A nanobody against an archaeal YhbY family protein

The target was a YhbY family RNA-binding protein from Archaea, or possibly one domain of it.

Target sequence: MDKIKLKQHAKNLQPVLRIGKNGINENVVIEVEKLLKKRYIIKIKVLNNCPIEDIKQIIEFVLTKTGSELVSKVGNTFTIYRRKAKAK

Starting nanobody: QVQLVESGGGLVQAEGSLRLSCLVSGDDAMDYSLGWYRQAPGKQREFVARIGFLGTTEYADSVRGRFTISKDNSKKTLYLQMGSLQPEDTAVYYCRLRSYGDYWGQGTQVTVSS

Computed backbone of the complex, before any changes:
């Protein structure tokens, strides 16, 4: 799958996870992992009540903790990719 | 069966260059997030650079513009080209593979003398 196709796909995604007043923590990692196990690409929205001002810090935390790759960032949303695990 | 083996560390003078290599074994390992971290004496391990399956790169602000991460899928090797090296870059550099598991190499020492 190439990056151009992934970016086009990302335009049509709806956020499946919202990061709000509790910011980034291990619960966020757990939810991202669950979503990535079912999907290879997901969109995440950072809500205005999030205490972390710089979305780049949020993105770095998620990429580092989940081993995902940034596909795109638009405003307060970002889209990440990770190859789905093979069943054995 | 995932193994990561770093090489290319050594002693270099300030403003010098080094290229680190990491041989990556494991099925589909090059399809996941690969990166470099470093740990100086008395400090916590810190992120240096990462590269994903699609070629997207990220760098720590302290190395941006001086270091370049790359990979060669056919050779199953991750690289870090380090330029304009300073004494503050002295550290053990670790290769990391983050798939559904989290795998680290043994590290390679980089020492930058003034």

The site combined a helix carrying the target's E60 to T66, a turn at G67 and S68, a strand carrying E69, and a basic tail from R82 to A87, with neighbouring helices alongside. Numbering runs sequentially along each chain, without an antibody scheme. Every structure and binding effect here was computed, and none was measured.

The first design made the CDR3 substitutions R98L and Y100R. R98 had a salt bridge to the target's E33 and lay against T66 and G67, near the like charge of R82, while Y100 rested on the target's R82, K84 and A85. The design was predicted to bind better and became the incumbent. In a shifted pose, L98 lay against the target's L63 and T64, and R100 sat near R82. Nonpolar contact with the helix may have helped, but neither substitution was tested alone.

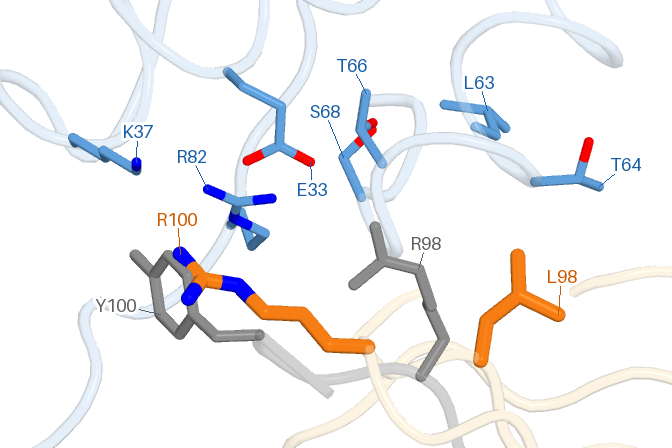
R98L and Y100R near the target's E33, L63, T64 and R82, with old side chains gray, new ones orange and target residues blue. Throughout, dashed lines are the polar contacts of just the one model drawn; some don't hold up in repeat predictions, and the text doesn't count them.

Next came F53Q in CDR2. F53 touched the target's M1, K3 and Y81, and its backbone hydrogen-bonded to K3 and E69. Computed binding went up sharply, making this the incumbent. The pose moved again, and Q53 kept the E69 bond while leaning on the target's R83 and hydrogen-bonding to its backbone. In CDR1, D31 now reached the target's K84 and A85, and Y32 reached G67. An amide can probably secure the tail's backbone in a way that a phenyl ring cannot.

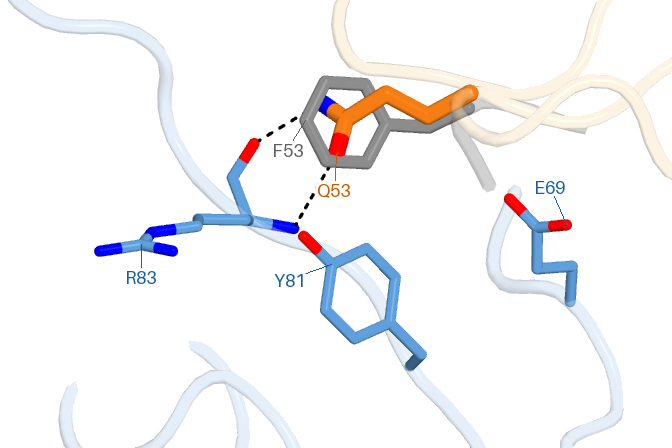
F53Q with the target's E69, Y81 and R83, the old binder laid onto the new pose.

G52S in CDR2 was then paired with R96Q in CDR3. G52 only grazed the target's E69, as R96 did T64. This design was predicted to bind far worse. No reliable pose emerged, and such faint original contacts do not explain the loss.

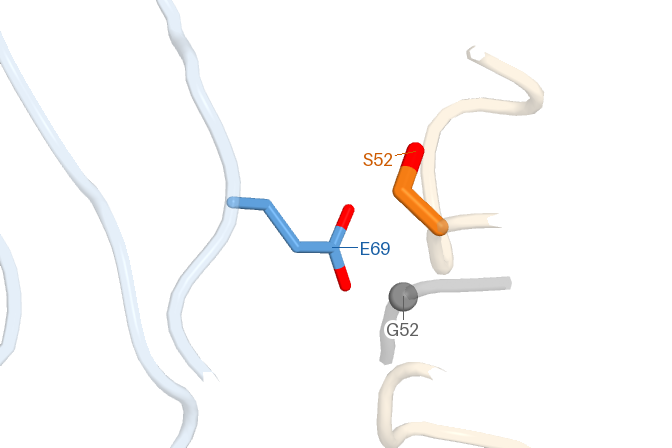
G52S beside the target's E69.

D31G and Y32R changed CDR1. D31 lay against the target's K84 and A85, hydrogen-bonding to the A85 backbone, and Y32 covered G67 and R82. Computed binding went down. G31 scarcely reached the target's R83, while R32 formed a salt bridge with E33, bonded to the T66 backbone and lay against R82. The lost grip on the tail, or repulsion between the arginines, may have outweighed those gains.

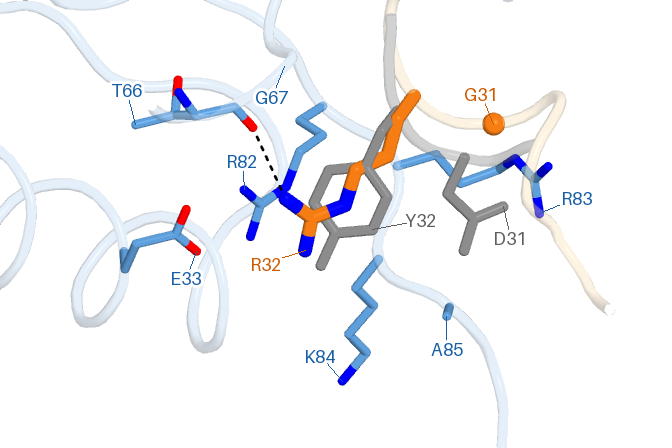
D31G and Y32R among the target's E33, G67, R82, K84 and A85.

The following design combined G52F and T56P in CDR2. G52 had little contact, whereas T56 hydrogen-bonded to the target's K3 and E69. The pair was predicted to bind much worse, with no dependable pose. Proline lacks threonine's hydroxyl, and phenylalanine needs far more room than glycine, so either could have been responsible.

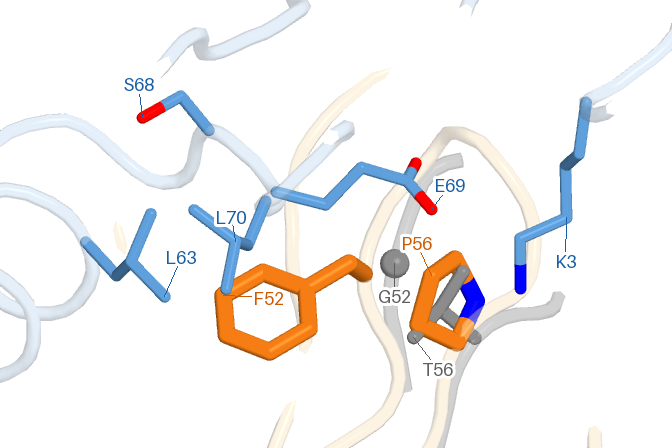
G52F and T56P near the target's K3, S68 and E69.

Y32E, on its own, replaced the ring lying on the target's G67 and R82. Computed binding fell steeply. E32 found a salt bridge with the target's R83, but the pose shifted, D31 let go of K84 and A85, and the binder's S33 lost its backbone bond to G67. Matching the tail's charge apparently could not replace the ring's fit.

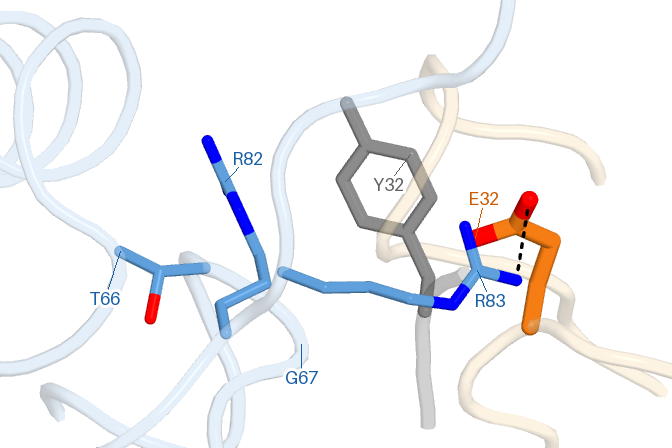
Y32E with the target's G67, R82 and R83.

D31Q and Y32Q put amides where the incumbent held the target's K84 and A85 through D31, and G67 and R82 through Y32. The result was predicted to bind far worse. Q31 rested on the target's R83, Q32 made hardly any contact, and the binder's S33 and L98 both lost their backbone bonds to G67. This suggested that CDR1 helped seat the nanobody on the turn.

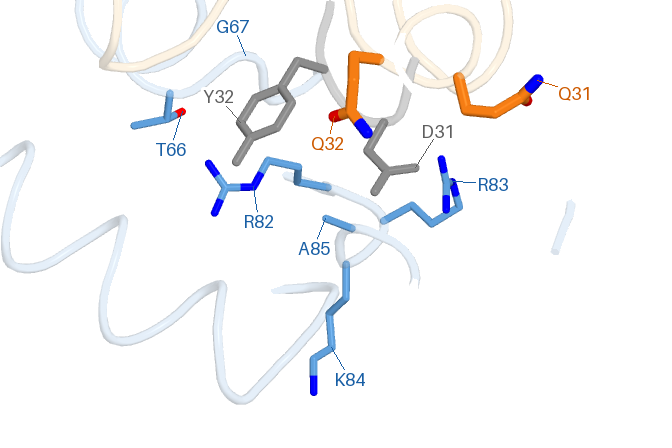
D31Q and Y32Q near the target's G67 and R82 to A85.

L98V shortened a side chain that lay on the target's T64, at a position whose backbone bonded to G67. Computed binding dropped a long way. In a shifted pose, V98 merely touched the target's G67, and CDR1 lost contacts with G67, K84 and A85. Valine, which branches close to the backbone, probably could not reach the helix while keeping the backbone bond.

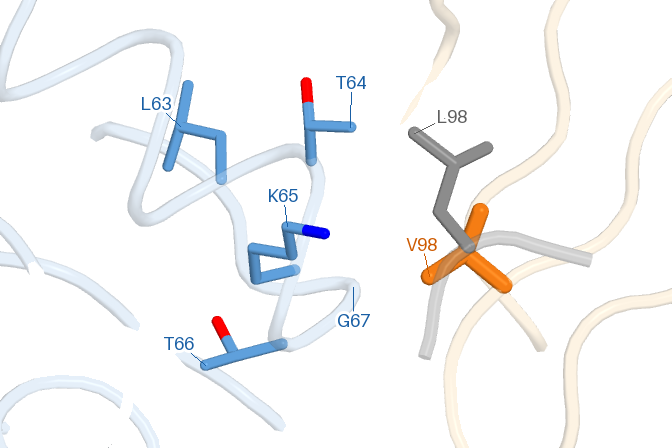
L98V against the target's L63 to G67.

D31G was then combined with Y32E, again altering D31's contact with the target's K84 and A85 and Y32's with G67 and R82. This design was predicted to bind much worse, and it gave no trustworthy pose. Y32E had been costly by itself, so glycine's share was unclear.

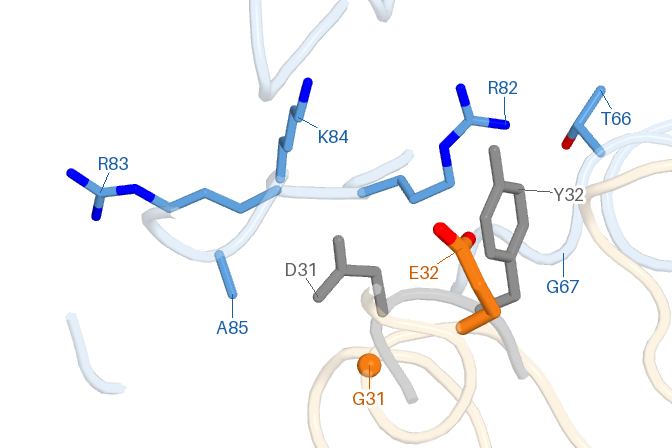
D31G and Y32E near the target's G67 and R82 to A85.

Another design joined Y32E to L98T. Both old residues met the target's G67, with Y32 also on R82 and L98 on T64. Computed binding went far down. The pose shifted and E32 again paired with the target's R83, while T98 only brushed T64 and G67. The changes resembled those of Y32E alone, so threonine evidently offered no rescue.

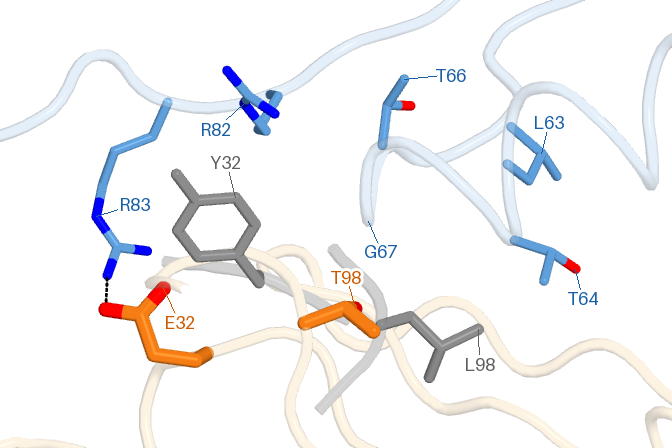
Y32E and L98T with the target's T64, G67, R82 and R83.

Y32V put a small nonpolar side chain in place of the ring on the target's G67 and R82. It was predicted to bind far worse. The nanobody took a different pose, with V32 against the target's E69. Nonpolar character alone seemed insufficient, and tyrosine's reach probably mattered.

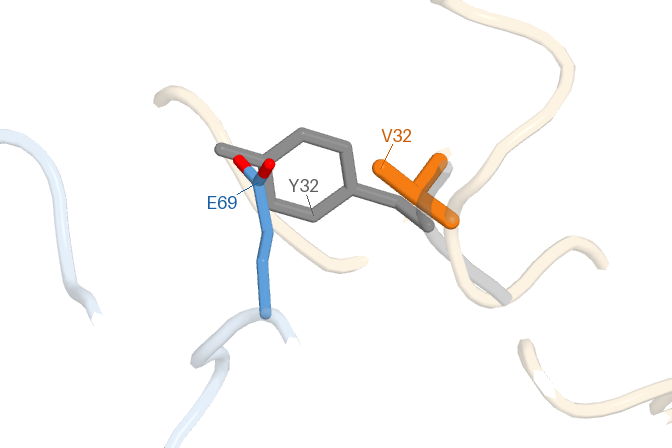
Y32V and the target's E69, the old binder laid onto the new pose.

L98R restored the starting residue where leucine touched the target's T64 and bonded to G67. Computed binding declined sharply, and no credible pose was found. Arginine had been accommodated in the starting pose, but it may not have suited the arrangement reached with Q53 and R100.

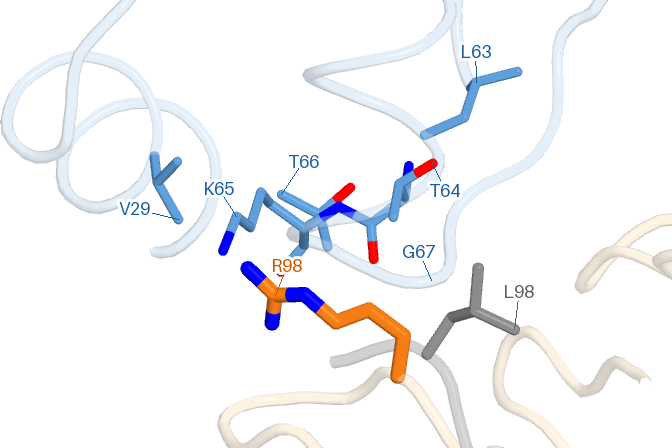
L98R near the target's V29 and L63 to G67.

G52A and Q53V changed neighbours in CDR2. G52 barely met the target's E69, while Q53 bonded to E69 and to the R83 backbone. The design was predicted to bind much worse and lacked a convincing pose. Valine's side chain cannot hydrogen-bond, although every design that replaced G52 had fared this way, so the loop may also have needed glycine.

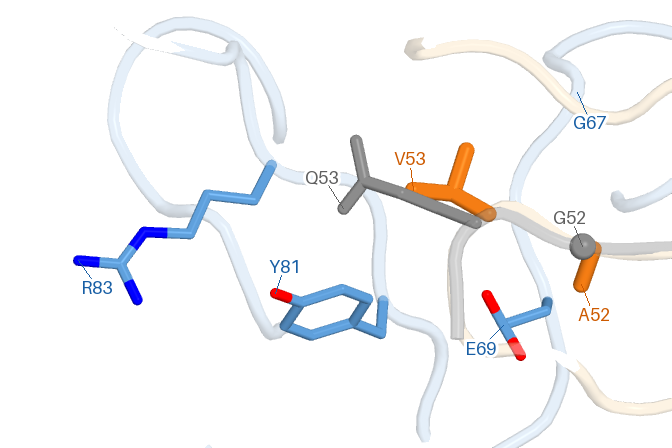
G52A and Q53V near the target's E69, Y81 and R83.

T56Y and S99Y introduced aromatic rings into CDR2 and CDR3. T56 bonded to the target's K3 and E69, and S99 skimmed T64 to G67. Computed binding went down heavily, again without a reliable pose. Crowding at either position was plausible but could not be established.

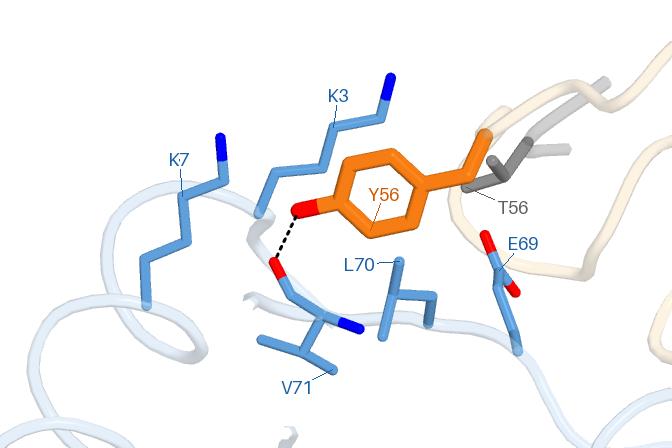
T56Y beside the target's K3, E69 and V71.

T56D came together with R100A. T56 held the target's K3 and E69, and in the incumbent R100 formed a salt bridge with the target's E26, lay across V29 and I30, and shared a backbone bond with K65. The pair was predicted to bind worse. D56 gained a salt bridge to the target's K3 but sat near the like charge of E69, and A100 kept only the backbone bond. Repulsion or the lost arginine contacts could account for the decline.

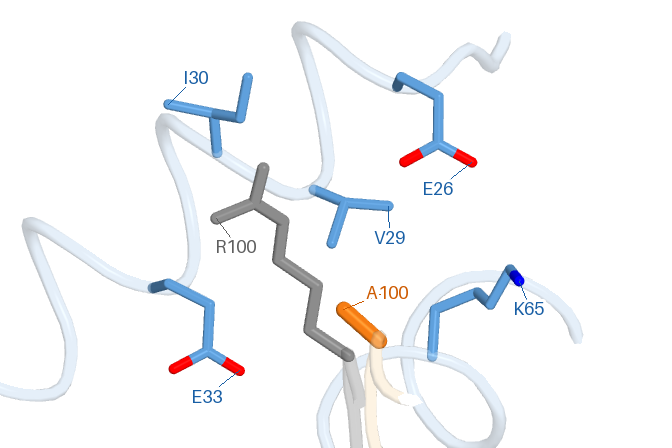
R100A with the target's E26, V29, I30 and K65.

Q53N and L98F altered the amide that bonded to the target's E69 and R83, and the leucine that met T64 and G67. Computed binding went up, and this design became the incumbent. N53 kept both bonds and now rested on the target's A85, F98 preserved leucine's contacts, and the framework's N73 gained a bond to the target's K86 backbone. A shorter amide may have drawn the tail closer, or the ring may have covered T64 better, but their effects were not separated.

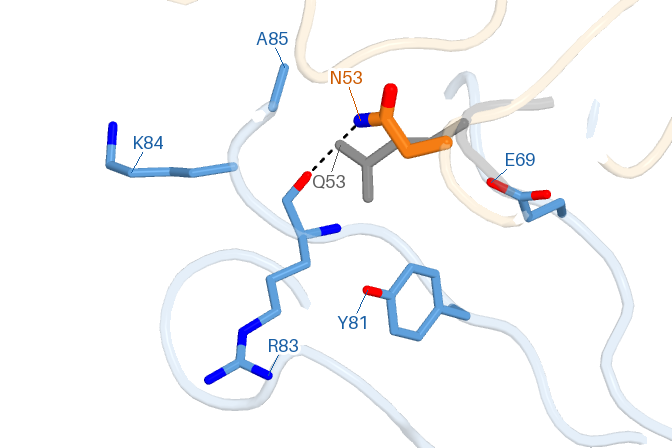
Q53N with the target's E69, R83 and A85.

R50K and E58H changed CDR2 residues facing the target's E60, with which R50 formed a salt bridge and E58 shared a negative charge. This design was predicted to bind far worse. H58 hydrogen-bonded to the target's E60, but K50 turned to L63 and the S68 backbone, and in the shifted pose CDR1 lost contacts with G67, K84 and A85. Easing the repulsion apparently did not compensate for the lost salt bridge and displaced loop.

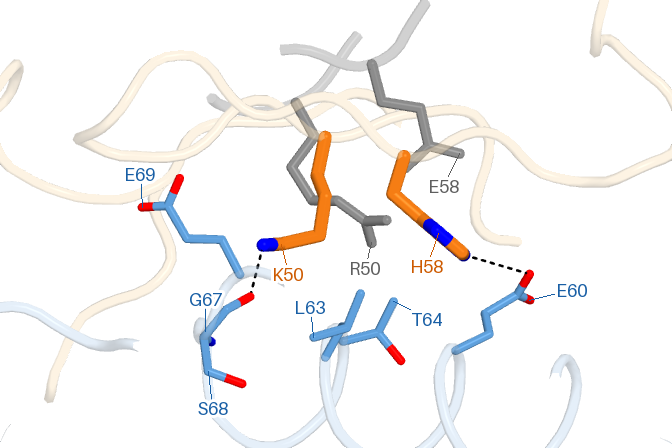
R50K and E58H near the target's E60, L63 and S68.

The best design overall was the incumbent formed by Q53N and L98F. It differed from the start by F53N, R98F and Y100R, had a confidently modelled interface, and was predicted to bind far better.

Final nanobody: QVQLVESGGGLVQAEGSLRLSCLVSGDDAMDYSLGWYRQAPGKQREFVARIGNLGTTEYADSVRGRFTISKDNSKKTLYLQMGSLQPEDTAVYYCRLFSRGDYWGQGTQVTVSS

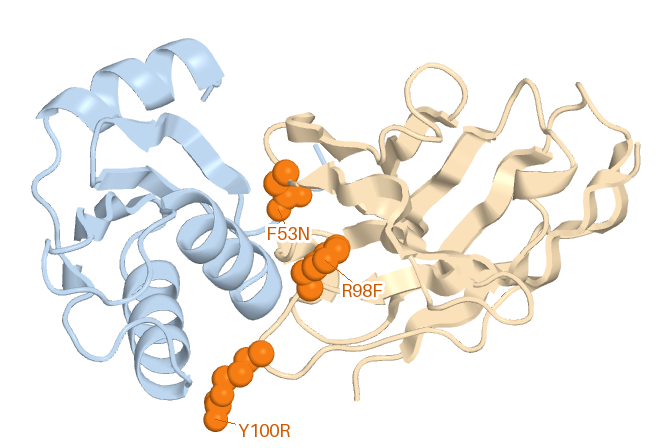
The final complex, with the target pale blue, the binder pale orange and side chains that differ from the start as orange spheres.

For this target, the predictions favored a binder that pairs its backbone with the turn while holding the helices and tail on either side. The binder's S33 and position 98 bonded to the target's G67, with leucine or phenylalanine at 98 reaching T64. Tyrosine at 32 covered the target's G67 and R82, and an amide at 53 bonded to the R83 backbone, while L54 lay against L6, E69 and Y81.

With less certainty, since they were changed only in pairs, the predictions favored keeping the binder's G52, D31 against the tail, T56 between the target's K3 and E69, and arginines at 50 and 100 facing the target's E60 and E26. They disfavored replacing Y32, returning to phenylalanine at 53, and putting a short branched residue or arginine at 98. A new salt bridge was a poor trade in the computed designs whenever the hold on the turn or tail was lost with it.